# Side-chain changes in a minibinder against Protein yippee-like

The target is the eukaryotic Protein yippee-like.

Target sequence: MGRLFVLTLEGKIYSCKHCGTHLALSENIVSKSFHCKHGKAYLFSKVVNVTSGEIENRMMMTGMHTVADIFCVCCGSIVGWKYETAHEKSQKYKEGKSVLERFKITGPDGSHYWASHDTHVAGSDADDV

Starting binder sequence: GGMSGGAYARWRRARRRQVRRWIRMARESLRELRADPEQQRSPQYRALVVMWRDTIRKLREELRQL

All structures and binding effects described here are inferred by computation, not measured.

## The binder's helices 1 and 3

Round 1 makes E28Q/S29H, and the variant's affinity is estimated to be lower than that of the starting design. In helix 1, the mutations remove a negative charge and replace a small hydroxyl side chain with a ring. Neither design can be placed reliably on the target, so contacts cannot explain the difference.

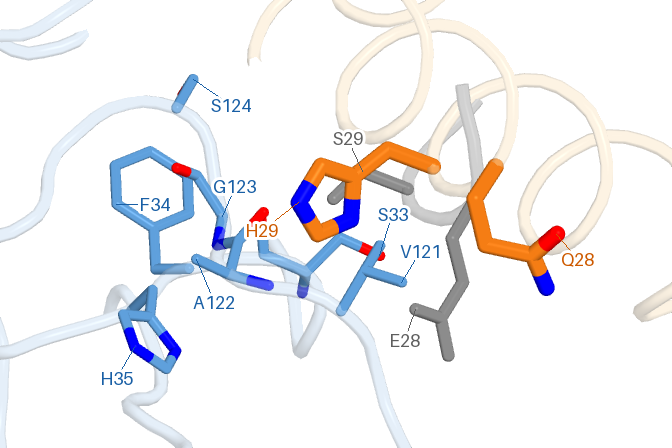
E28Q/S29H is shown with target S33, F34 and H35, with old side chains in gray, new ones in orange and target residues in blue. These views use one predicted model apiece and draw its polar contacts as dashes; the text follows the consensus of the predictions, so the two can differ.

In round 2, R21F gives poorer predicted recognition of the target than the start, which is still the best design so far. An aromatic ring replaces a positive charge in helix 1, but the binding geometry remains uncertain and the cause is unknown.

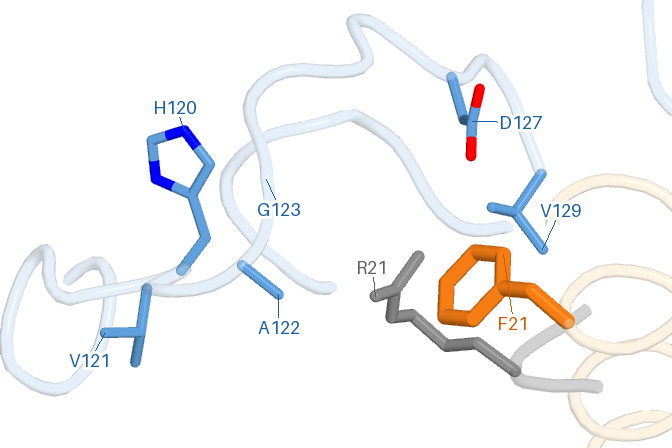
R21F is shown with target H120, V121, D127 and V129.

Round 3 tests W22L, which is modelled as a worse binder than the start. Leucine keeps this helix 1 position hydrophobic while giving up a broad aromatic surface. That surface may matter, although neither model is secure enough to identify a lost contact.

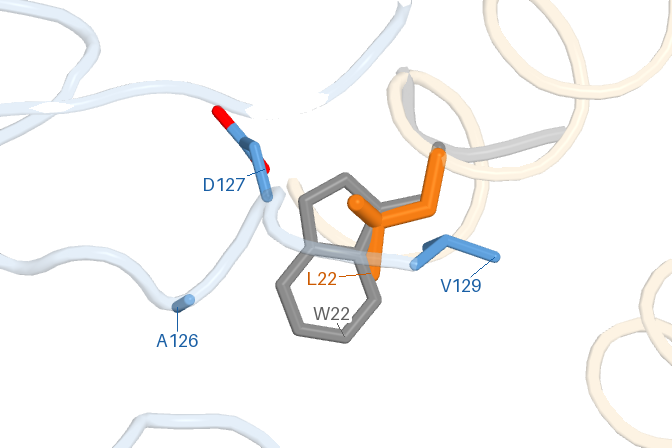
W22L is shown with target A126, D127 and V129, with the old binder overlaid on the new pose.

Round 4 combines L33F/L59D, and estimated affinity is lower than for the start. One mutation enlarges a side chain in helix 1, and the other puts aspartate, a poor helix former, into helix 3. There are no dependable contacts to show which is responsible.

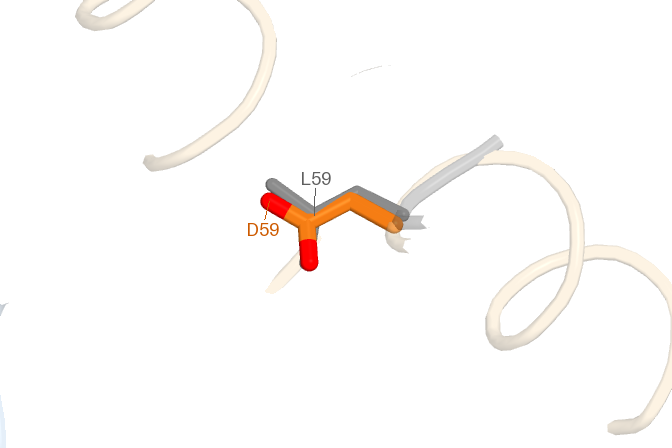
L59D is shown with the old binder overlaid on the new pose and no target residue close enough to draw.

## The loop before helix 3

With E32P/Q44F in round 5, computed recognition is poorer than in the start, and the binder's placement is again unresolved. Proline lacks a backbone amide hydrogen and may disrupt helix 1, but its effect cannot be separated from that of the phenylalanine in the loop.

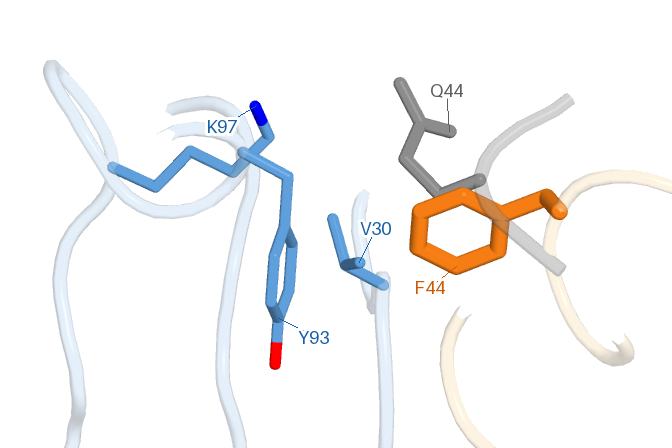
Q44F is shown with target V30, Y93 and K97.

Round 6 makes Q44Y, predicted to be a far better binder than the start. The previously uncertain complex now has a defined arrangement, with binder Y44 resting against target V30 and K97. An aromatic ring plausibly suits the valine and the hydrocarbon stem of the lysine. Phenylalanine offers a similar ring, so either the proline masks its benefit in round 5 or the tyrosine hydroxyl matters. Q44Y is carried forward.

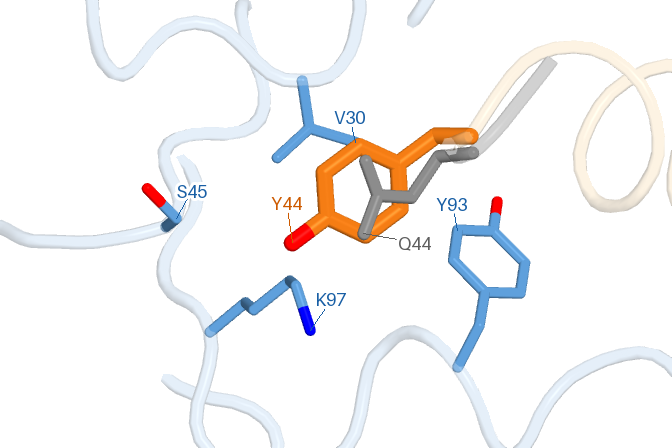
Q44Y is shown with target V30, S45, Y93 and K97.

Round 7 adds W22Y/S42N, and affinity is estimated to be higher than that of the best design so far. Binder W22 lies against target M60, M61 and V129, whereas the smaller Y22 keeps only M61. In the binder's loop, S42 has no consistent partner, but N42 hydrogen-bonds to the backbone of target V30. The amide's longer reach may help, though neither mutation is tested alone. Both are kept.

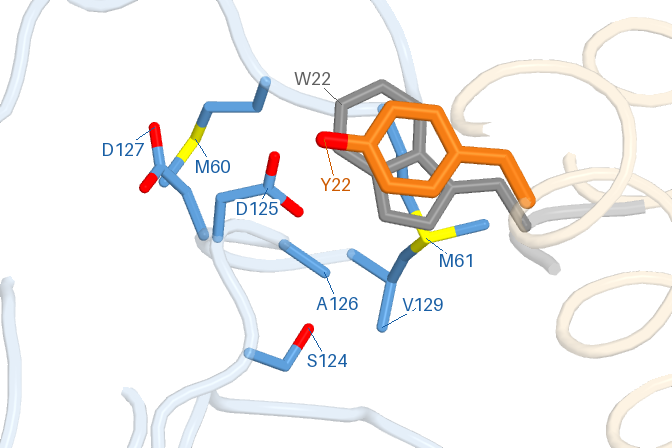
W22Y is shown with target M60, M61 and V129.

## The helical faces toward the target

In round 8, A47W/M51Q gives much poorer predicted recognition than the best design so far. Before the change, binder A47 touches target Y93, and binder M51 nestles among target F34, Q91 and Y93. Afterward the binder has no reliable placement. Added bulk at 47, added polarity at 51 or both could spoil this patch of helix 3.

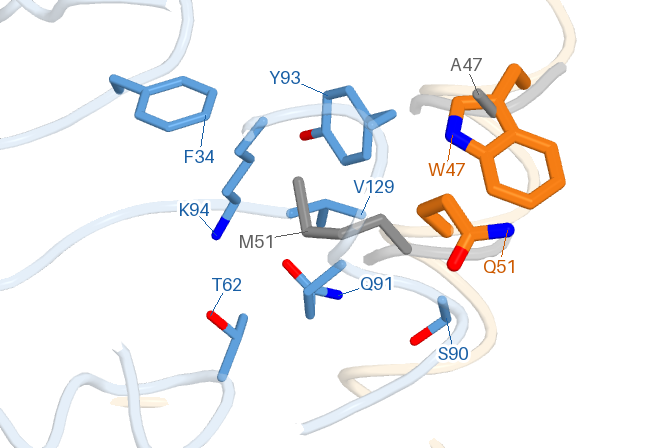
A47W/M51Q is shown with target F34, Q91 and Y93.

Round 9 tests M51V, modelled as a far worse binder than the best design so far. The defined complex is lost, including the contacts of binder M51 with target F34, Q91 and Y93. Valine is nonpolar but short, branched and less favorable in a helix, while the glutamine of round 8 is long but polar. The site appears to need both reach and hydrophobicity.

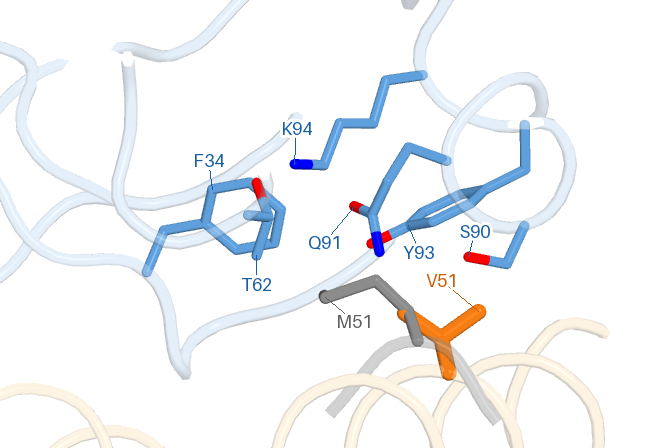
M51V is shown with target F34, Q91 and Y93.

Round 10 makes M25S, whose estimated affinity is far below that of the best design so far. Binder M25, in helix 1, lies against target H35 and M61 and also hydrogen-bonds to that histidine through its backbone. The serine variant cannot be positioned with confidence. Since serine could still make the backbone bond, the missing nonpolar side chain is the likelier cause.

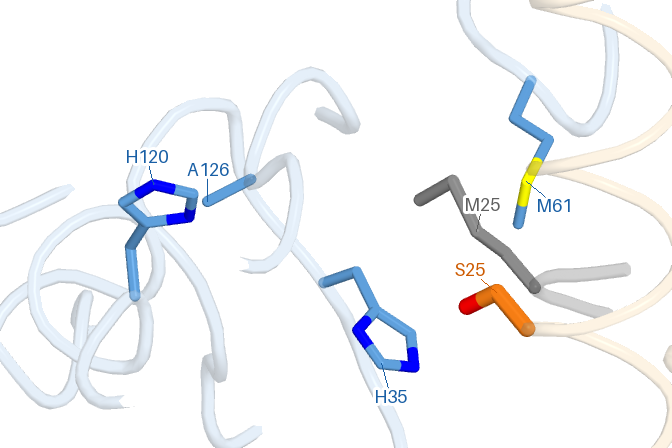
M25S is shown with target H35 and M61.

With A47F in round 11, computed recognition is much poorer than in the best design so far. Phenylalanine touches target Y93 as alanine does, but contacts shift elsewhere. Binder W52 gains contact with target M61 while binder M25 loses it, binder E32 loses its salt bridge to target K40, and binder Y44 parts from target K97. A large ring at 47 seems to wedge the surfaces out of register, which would also fit the tryptophan in round 8.

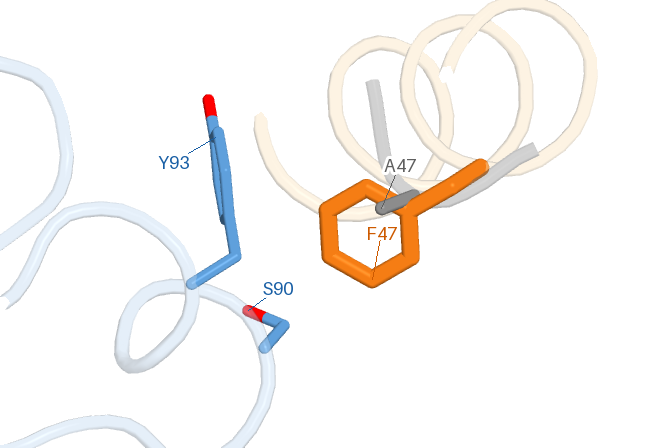
A47F is shown with target S90 and Y93.

Round 12 combines S29A/L33F, predicted to be a far worse binder than the best design so far. Binder S29 hydrogen-bonds to target H35 and the backbone of target S33, while binder L33 has no regular partner. The variant has no well-defined binding mode. Losing the hydroxyl is a plausible cause, but L33F, also present in round 4, may contribute.

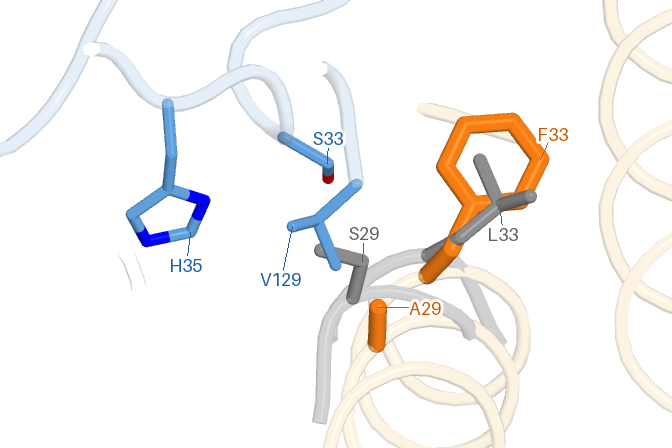
S29A/L33F is shown with target S33, H35 and V129.

Round 13 makes K58E, and affinity is estimated to be much lower than that of the best design so far. Binder K58, in helix 3, lies along target E88 and forms a salt bridge with it. Reversing the charge probably turns attraction into repulsion, and the model no longer settles on an arrangement.

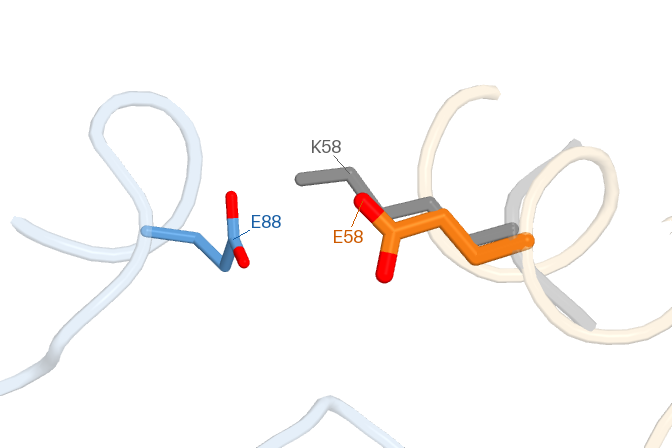
K58E is shown with target E88.

In round 14, T55Q gives far poorer predicted recognition than the best design so far. Binder T55 touches target T62 and hydrogen-bonds to target Q91, a double role suited to its methyl and hydroxyl groups. Glutamine leaves the complex unresolved. Although it can form hydrogen bonds, it may be too long for this spot on helix 3.

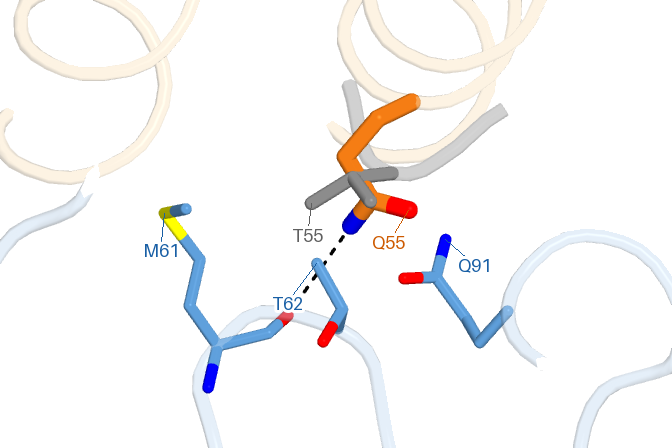
T55Q is shown with target M61, T62 and Q91.

Round 15 tests Y22L, modelled as a much worse binder than the best design so far. Binder Y22 rests on target M61, whereas the leucine variant has no trustworthy placement. Leucine also ranks below tryptophan in round 3, suggesting a preference for an aromatic ring, a common partner for methionine. The round 7 design remains the best so far.

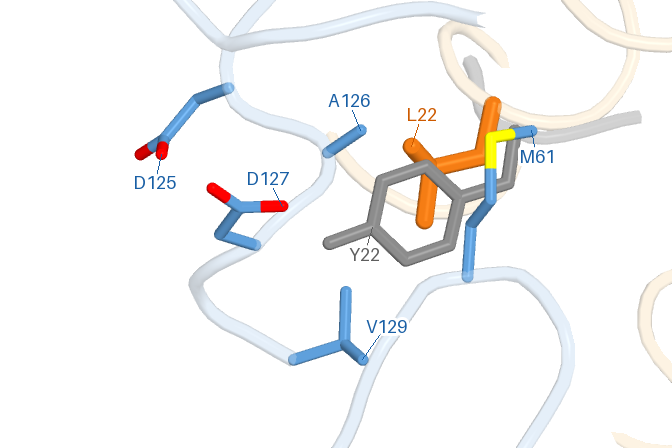
Y22L is shown with target M61, D125 and V129.

## Helix 3 and the adjoining loop

Round 16 makes L48N, and estimated affinity is far higher than that of the best design so far. Binder L48 sits against target S31 and Y93. Asparagine keeps the packing against target Y93 and adds hydrogen bonds to that residue and to the backbone of target V30. An amide of roughly leucine's size can apparently satisfy polar groups that leucine only covers.

Neighboring contacts change too. In helix 2, binder E38 gains a salt bridge with target K32, and binder Q39 gains hydrogen bonds to target S33 and the backbone of target K32. Binder N42 gives up its bond to target V30. The benefit may therefore be spread across this region. L48N is carried forward.

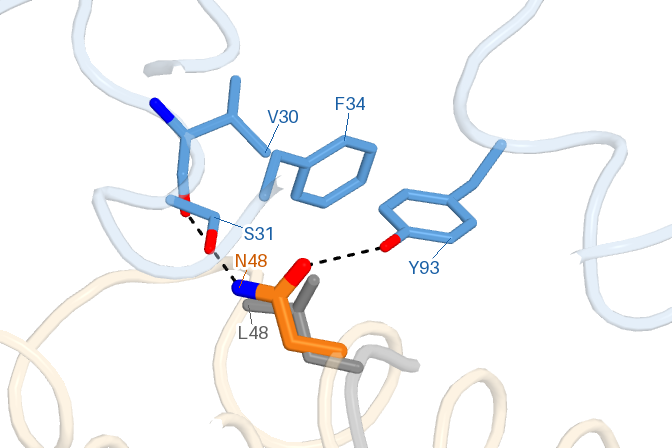
L48N is shown with target V30, S31, F34 and Y93.

With Y44R/L59A in round 17, computed recognition is much poorer than in the best design so far. The binder sits differently on the target. Its Y44 touches target V30, Y93 and K97, but R44 meets target N28 and S45 instead. Binder L59 only grazes target M61, and A59 only grazes target S90. Loss of the aromatic contact is a likely cause, though shortening the leucine could also affect the binder's fold. Neither mutation is kept.

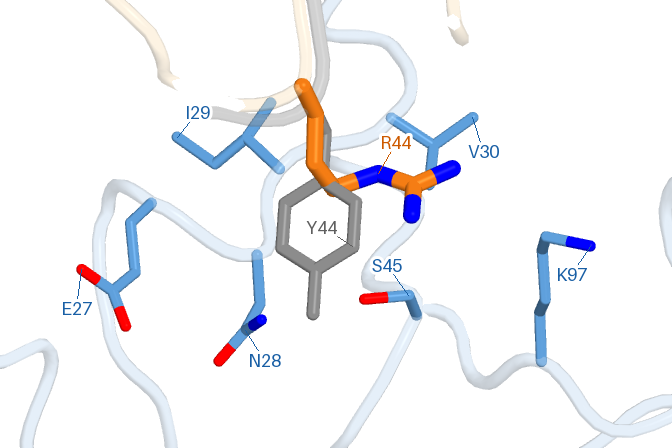
Y44R is shown with target N28, V30, S45 and K97, with the old binder overlaid on the new pose.

## The whole interface

The best design overall is that of round 16, W22Y/S42N/Q44Y/L48N. It is predicted to bind far better than the start, and its interface is modelled with confidence.

Final binder sequence: GGMSGGAYARWRRARRRQVRRYIRMARESLRELRADPEQQRNPYYRANVVMWRDTIRKLREELRQL

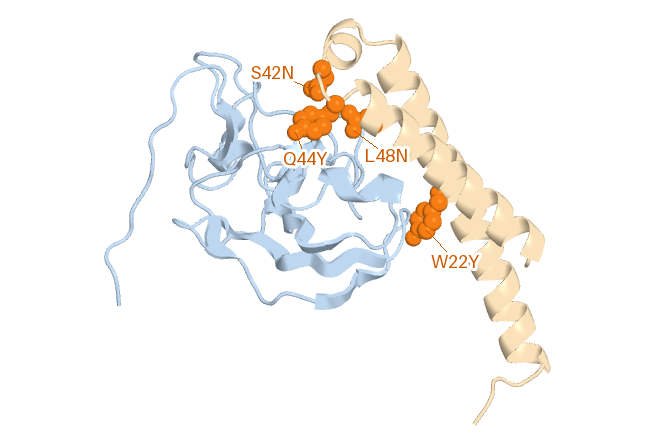
The final complex is shown with the target in pale blue, the binder in pale orange and the side chains that differ from the start as orange spheres.

The predictions favor a binder with closely fitted nonpolar contacts: tyrosine at 44 against target V30, Y93 and K97, an aromatic ring at 22 against target M61, methionine at 25 against target H35 and M61, and methionine at 51 against target F34, Q91 and Y93. A small residue is preferred at 47. Binder W52 also lies against target F34, H35 and T62, although no alternative is tested there.

Around these contacts, the predictions favor short polar side chains, several of which reach the target's backbone. Binder N48 bonds to target V30 and Y93, binder N42 to target I29, binder S29 to target S33 and H35, and binder T55 to target Q91. A positive charge is preferred at 58, opposite target E88, while the binder's E32 and E38 pair with target K40 and K32, respectively.

The changes most clearly predicted to weaken binding are a bulky ring at 47, shorter replacements for the methionines at 25 and 51, leucine at 22, glutamine at 55 and a negative charge at 58.